User: The target is a bacterial histidine kinase, possibly just one domain: MKGRLLIVEDEPGIRNLLAQLFRAEGYETDVAVDGEEAIVYLQEAVYDLLLMDVNMPGRTGIEVLRHQDRIGRRVRTILMTALGEKEAMEEAKRLGVVAFFGKPFDIFELKKEVTVQISHDVSG

The starting binder is a nanobody: QLQLVESGGGLVQPGGSLRLSCAASGFPFSSLSMAWVRQPHGKGLEYIATISSDGSDAYYSDSVKGRFTISRDNAKNTLYLQMNSLKPEDTAMYYCARLLIGSYGIKVYKGQGTQVTVSS

Predicted starting complex, target first:
């Protein structure tokens, strides 16, 4: 088992493709459709890495991170964000975000970053 | 002016093989991942194979895994799909494509396609 991931993405096509890719790569992968479901998963399990869309209906990706920070349960996070969210990016770094992917992006670039972030955990 | 031109399709019997090619131009092909997608008549696009920019890594859908092989020749700006053990359900228009994860869905930039028909 390479590690355990939580993917938070409201668009079904993207969510399914990402889950399929990371499961094929050997990661234990859960998927959440929105920020509220993400918080439930984060309460129920420990994840090595959170892959999360910022722009979701209802609770946004930043609001998920703020919630986790307030309860003392920060998680290492890669944010999938739209261009032009620089101020949110600075707050996100303070909340434990380790990488940002501005949409649109190539799925293999995300895969490479996940590998880097998981390798740091394993070696450390 | 991105151009993707697929070729190599045709009529083949079940169990047969075909090799598809895609000539790419107008963009830095060797710096980008590429994909094959297919569209059976009257149905939506199916993402079947994807390959990293240097060709070192590839992903396949369950429907083609073990039967199809994606490859690329960056010196020739060409993408390939070797299709073995073809089945009637593989009948579709096949497209060479770039896929990107967008804000509201997967962005697909594809060529005109090449028809593959598997029947006796």
């Amino acid at each position: 088992m390479k590690g355990r991931l939580l993917i938070v993405e409201d668009e079904p096509g993207i969510r399914n493709l990402l889950a399929q890719l990371f499961r094929a790569e050997g990661y234990e992968t859960d998927v959440a459709v929105d920020g509220e479901e993400a918080i439930v998963y984060l309460q129920e399990a420990v994840y090595d890495l959170l892959l999360m869309d910022v722009n979701m209906p209802g609770r946004t990706g930043i609001e998920v991170l703020r919630h986790q920070d307030r309860i003392g349960r920060r998680v290492r996070t890669i944010l999938m964000t739209a261009l032009g969210e620089k101020e949110a990016m600075e707050e996100a770094k303070r909340l434990g975000v380790v990488a940002f992917f501005g949409k649109p992006f190539d799925i293999f670039e995300l895969k490479k970053e996940v590998t880097v972030q998981i390798s740091h955990d394993v070696s450390g | 002016q991105l151009q993707l031109v697929e070729s190599g399709g045709g009529l083949v019997q079940p169990g047969g093989s075909l090799r598809l090619s895609c000539a790419a131009s107008g963009f830095p092909f060797s710096s980008l991942s590429m994909a094959w997608v297919r569209q059976p008549h009257g149905k939506g696009l199916e993402y079947i194979a994807t390959i990293s920019s240097d060709g070192s890594d590839a992903y396949y859908s369950d429907s083609v895994k073990g039967r199809f092989t994606i490859s690329r020749d960056n010196a020739k700006n060409t993408l390939y799909l070797q299709m073995n053990s073809l089945k009637p359900e593989d009948t579709a228009m096949y497209y060479c494509a770039r896929l990107l994860i967008g804000s509201y869905g997967i962005k697909v930039y594809k060529g005109q396609g090449t028809q593959v028909t598997v029947s006796s």

Where do they meet?

Model: The site spans target helix residues from G13 to E25, plus I107, F108 and K111, and loop residues E11 and K103 to D106. Numbering is sequential along each chain, with no antibody scheme. All structures and binding effects here come from computation rather than measurement.

User: Binder Y104 grazes target E11. Is Y104D worth pursuing for binding?

Model: Not for binding, which is predicted to be about unchanged. Aspartate also only grazes E11, so the ring seems to add little. The start remains the running best.

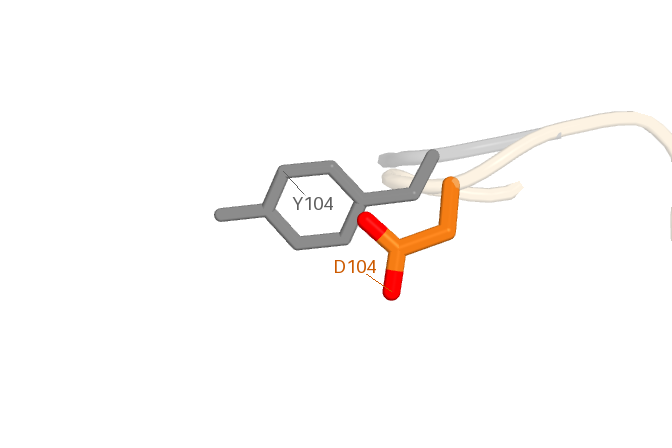
Y104D has no target residue near enough to draw; close-ups show old side chains gray, new ones orange and target residues blue. In every panel, a dashed line is a polar contact in that particular model; the text counts only contacts that most of the models share.

User: Binder Y59 lies against target Q20, L21 and A24, hydrogen-bonding to Q20. Can I order Y59A without worrying about losing binding?

Model: No, predicted binding drops. Alanine touches only target K111. Binder Y47, D62 and K65 find new contacts, but these apparently cannot replace the ring's coverage of the helix.

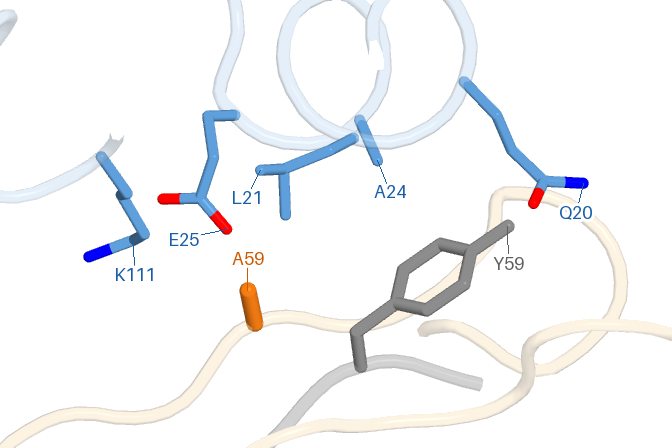
Y59A is shown with target Q20, L21, A24, E25 and K111.

User: Binder G102 skims target I14, K103 and P104. Tell me whether G102S gains or loses affinity.

Model: It loses predicted affinity. Serine keeps those faint contacts, while binder Y59 loses its hydrogen bond to target Q20. The binder loop may need glycine's backbone freedom.

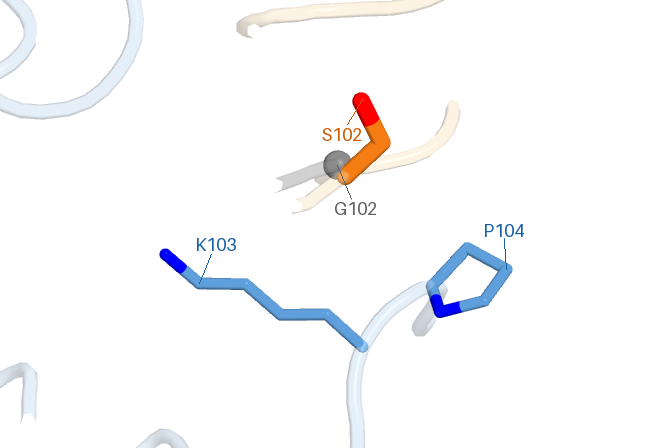
G102S appears beside target K103 and P104.

User: Binder I106 rests on target G13, I14 and L17. Tell me if I106V compromises binding.

Model: No, modelled binding is essentially intact. Valine loses G13 but keeps I14 and L17, and binder Y47 reaches target L17, perhaps compensating. The mutation is not kept.

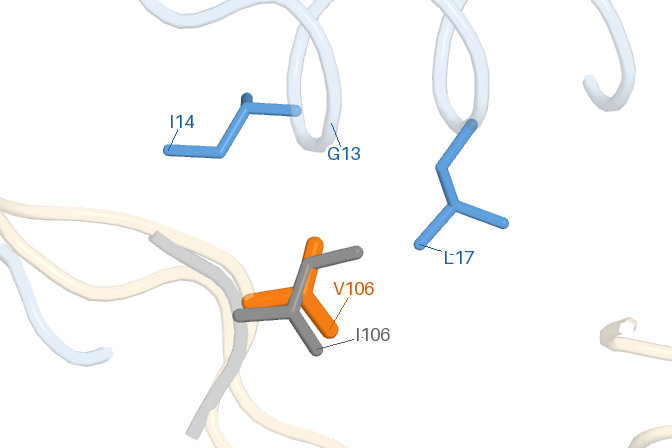
I106V is shown with target G13, I14 and L17.

User: Binder L100 contacts target P104 and D106. Is L100K worth pursuing?

Model: No, it is predicted to bind worse. Lysine touches target P104 and F105 without a salt bridge to D106, and binder I101 loses target I107. An unpaired charge probably suits this largely nonpolar patch poorly.

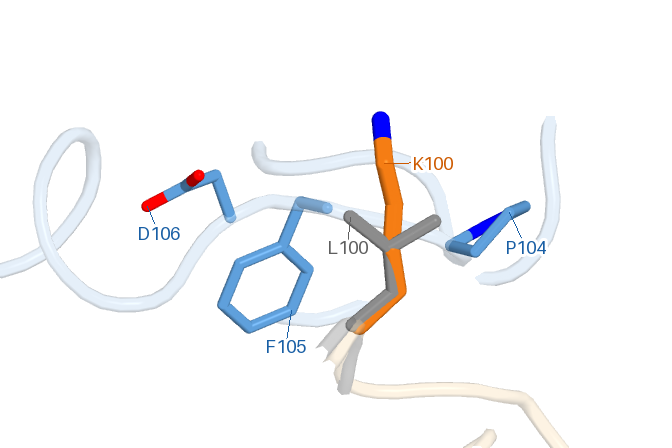
L100K appears with target P104, F105 and D106.

User: Binder G102 lightly touches target I14, K103 and P104, and binder G105 brushes target E11 and I14. Can I safely order G102D with G105S?

Model: No, binding is expected to fall sharply. Aspartate presses against target P104, serine's contacts stay faint, and binder Y59 shifts its hydrogen bond from target Q20 to E25. Either mutation could strain the loop.

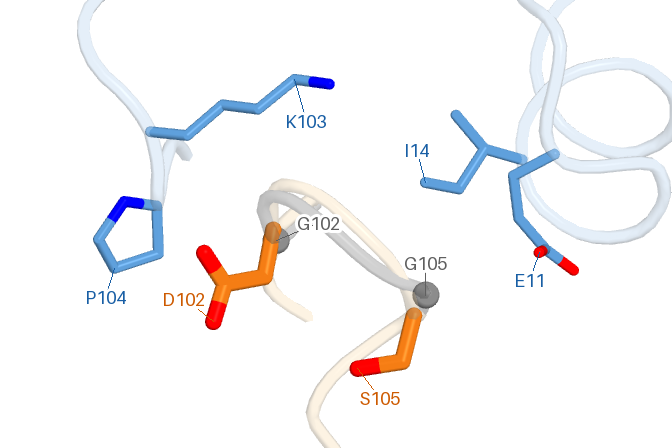
G102D and G105S are shown with target E11, I14, K103 and P104.

User: Binder S56 has no lasting target contact. Does S56R gain or lose affinity?

Model: It gains predicted affinity and becomes the running best. Arginine makes no lasting contact either, so the contacts leave the gain unexplained.

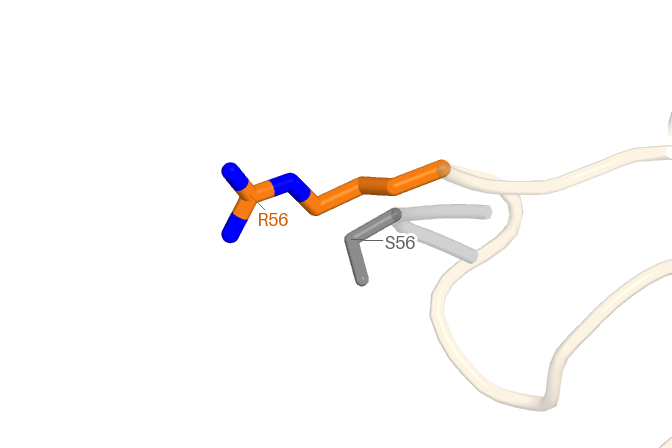
S56R is shown with no target residue in drawing range.

User: In this S56R design, binder I106 touches target I14 and L17. Tell me if I106V compromises binding here.

Model: Yes, computed binding is compromised. Valine keeps both partners, though the smaller side chain may fill the space less well.

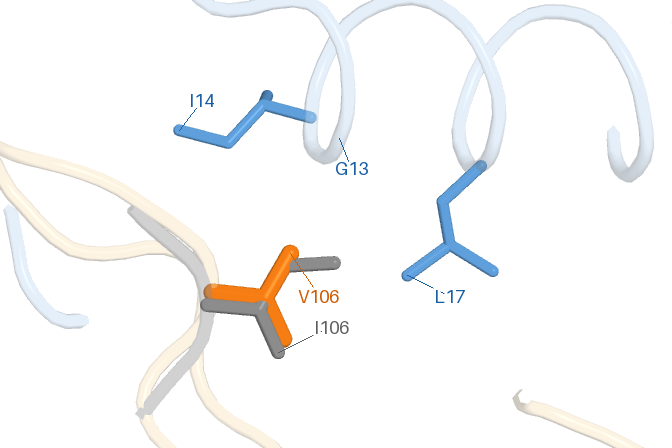
I106V appears beside target G13, I14 and L17.

User: Binder L100 sits against target P104, F105 and D106, while binder G102 grazes target I14, K103 and P104. Is L100F with G102T worth pursuing?

Model: No, it is predicted to bind far worse. Phenylalanine only brushes F105 and D106, and threonine's contacts stay faint. Poor ring fit, loop strain or both could be responsible.

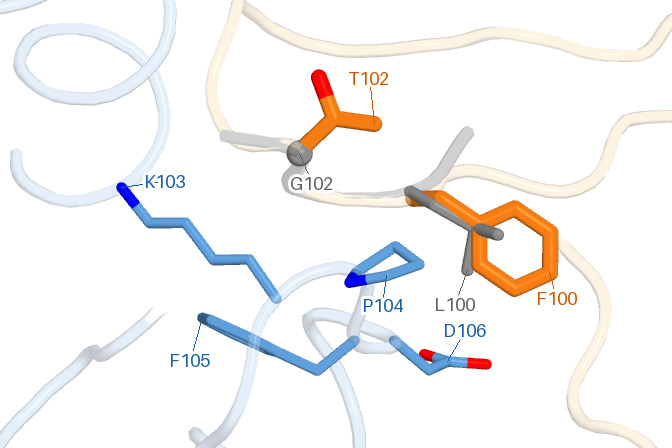
L100F and G102T are shown with target K103, P104, F105 and D106.

User: Binder S53 makes no stable target contact. Can I order S53D without losing binding?

Model: Yes, predicted binding improves, and S53D joins S56R in the running best. Aspartate also has no stable partner, so direct contacts offer no explanation.

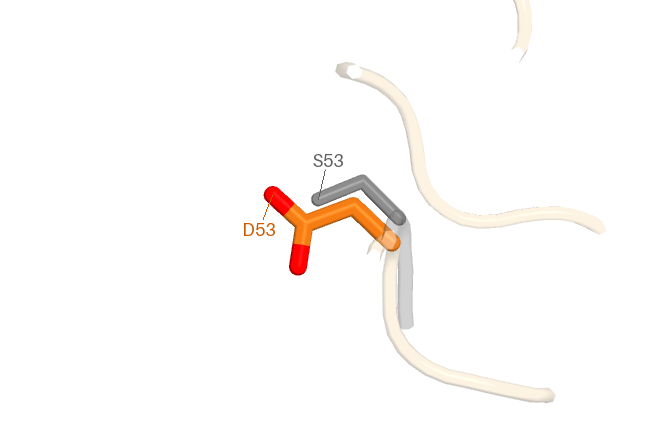
S53D appears with no target residue close enough to draw.

User: Binder R98 forms a salt bridge with target D106, and binder G105 skims target E11 and I14. Does R98S with G105D gain or lose affinity?

Model: It loses a great deal of predicted affinity. This candidate cannot be placed reliably on the target, so its contacts are uncertain. Removing the bridge or adding an acid near target E11 could each hurt.

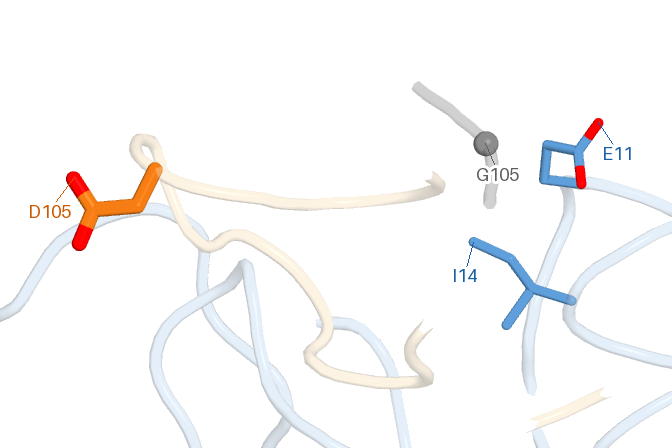
G105D is shown near target E11 and I14, with the candidate overlaid on the earlier design's pose.

User: Binder G105 brushes target E11 and I14, and binder I106 covers target G13, I14 and L17. Tell me if G105I with I106E compromises binding.

Model: Yes, severely, in the prediction. Isoleucine just grazes E11, glutamate finds no steady partner, and binder R98 and L100 both lose target D106. Charge probably suits the nonpolar helix face badly, though bulk at 105 may also matter.

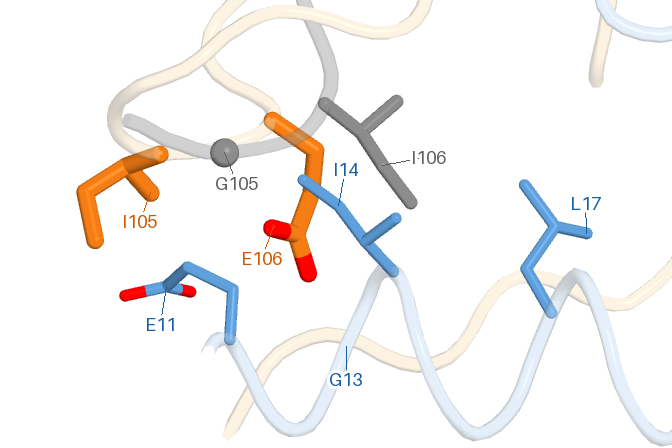
G105I and I106E appear with target E11, G13, I14 and L17.

User: Binder P28 has no persistent target contact. Is P28T worth pursuing?

Model: Not for binding; the prediction is about the same. Threonine likewise makes no persistent contact, which probably explains the indifference, and P28 stays.

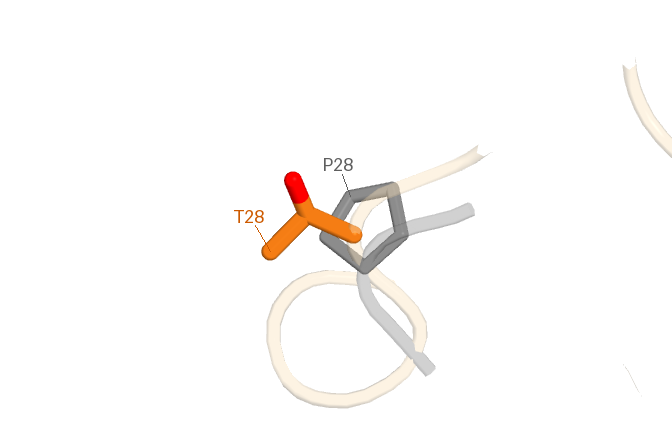
P28T is shown with no target residue near enough to include.

User: Binder G102 still skims target I14, K103 and P104. Can I safely order G102T alone?

Model: No, predicted binding drops steeply. Threonine's contacts are equally faint, but binder D57 loses its salt bridge to target K111, and binder Y59 loses target L21. As with serine, adding a side chain may reshape the loop and disturb distant contacts.

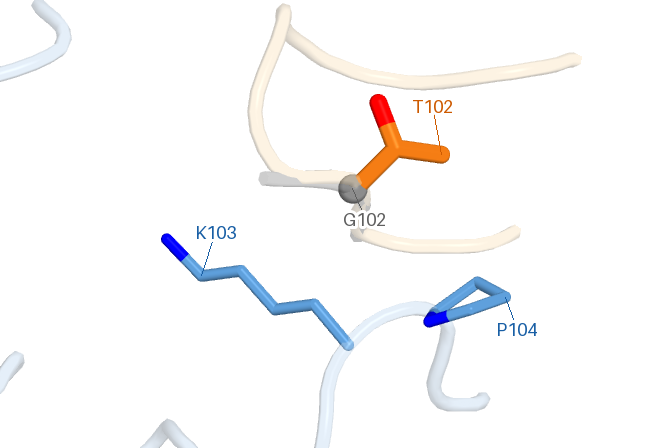
G102T appears beside target K103 and P104.

User: With S53D and S56R present, binder I106 contacts target G13, I14 and L17. Does I106V gain or lose affinity?

Model: It loses heavily in computed affinity. Valine gives up G13, as it does harmlessly in the starting design, so that alone cannot explain the size. The cost seems to depend on the rest of the binder.

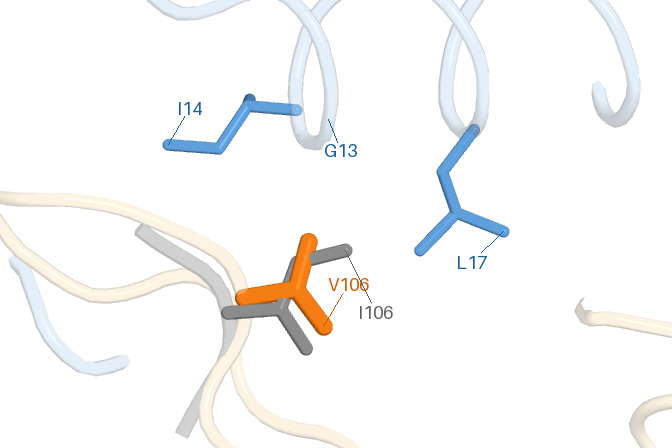
I106V is drawn with target G13, I14 and L17.

User: Binder S33 hydrogen-bonds to target D106 and touches target F108. Tell me if S33E compromises binding.

Model: Yes, modelled binding is badly compromised. Glutamate keeps F108 and forms a salt bridge with target K111, but loses D106 and sits near the like charge of target E25. Binder D57 loses its own bridge to K111, so the new pairing may merely displace an existing one.

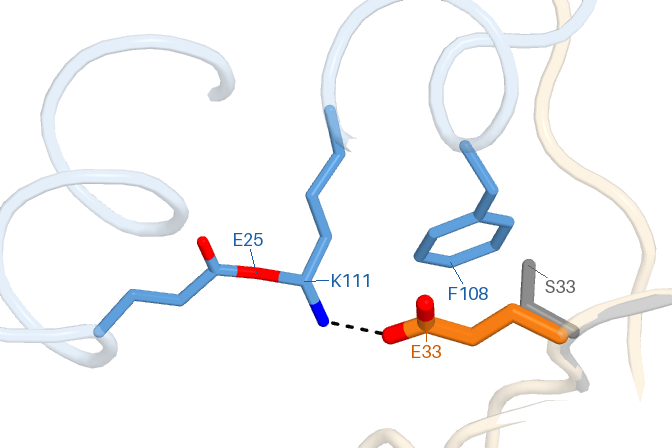
S33E is shown with target E25, F108 and K111, with the old binder overlaid on the new pose.

User: Binder Y104 grazes target E11, and binder K107 leans on target P104. Is Y104D with K107L worth pursuing?

Model: Yes, it is predicted to bind better, and both mutations enter the running best. Each position keeps its contact. Leucine may suit the nonpolar proline ring better than lysine, and Y104D alone is neutral in the starting design, but no candidate isolates K107L, so the credit belongs to the pair.

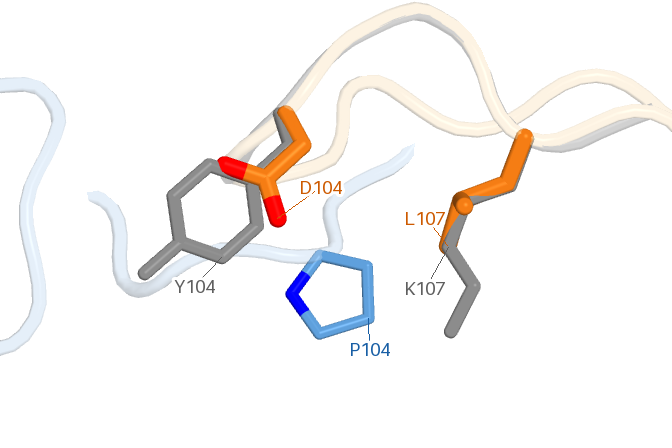
K107L and Y104D appear with target P104.

User: Which design is best overall?

Model: The one carrying S53D, S56R, Y104D and K107L, with a confidently modelled interface and far better predicted binding than the start: QLQLVESGGGLVQPGGSLRLSCAASGFPFSSLSMAWVRQPHGKGLEYIATISDDGRDAYYSDSVKGRFTISRDNAKNTLYLQMNSLKPEDTAMYYCARLLIGSDGILVYKGQGTQVTVSS

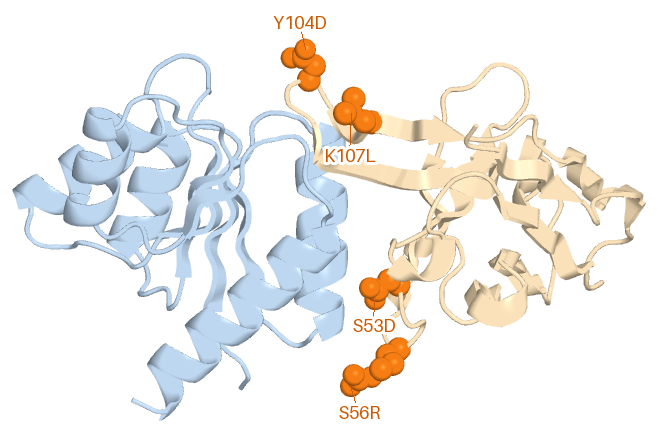
The final complex shows the target pale blue, the binder pale orange and side chains that differ from the start as orange spheres.

User: What does this target want from a binder?

Model: The predictions favor aliphatic side chains on its nonpolar patches: binder L100 and L107 on target P104, and binder I106 on target G13, I14 and L17. Binder I101, never mutated, touches target I14, F105 and I107 and makes a backbone hydrogen bond with F105.

They also favor an aromatic binder Y59 over target L21 and A24, and small binder residues S33, T50 and S52 around target F108. Binder S33 and R98 supply polar partners for target D106, while binder D57 pairs with target K111. Binder D53 and R56 help for reasons the contacts do not reveal.

In the binder, the predictions argue against replacing G102, shrinking Y59 or I106, putting lysine at 100, or putting glutamate at 33. Keeping G105 and avoiding charge at 106 also look prudent, though that evidence comes only from paired mutations.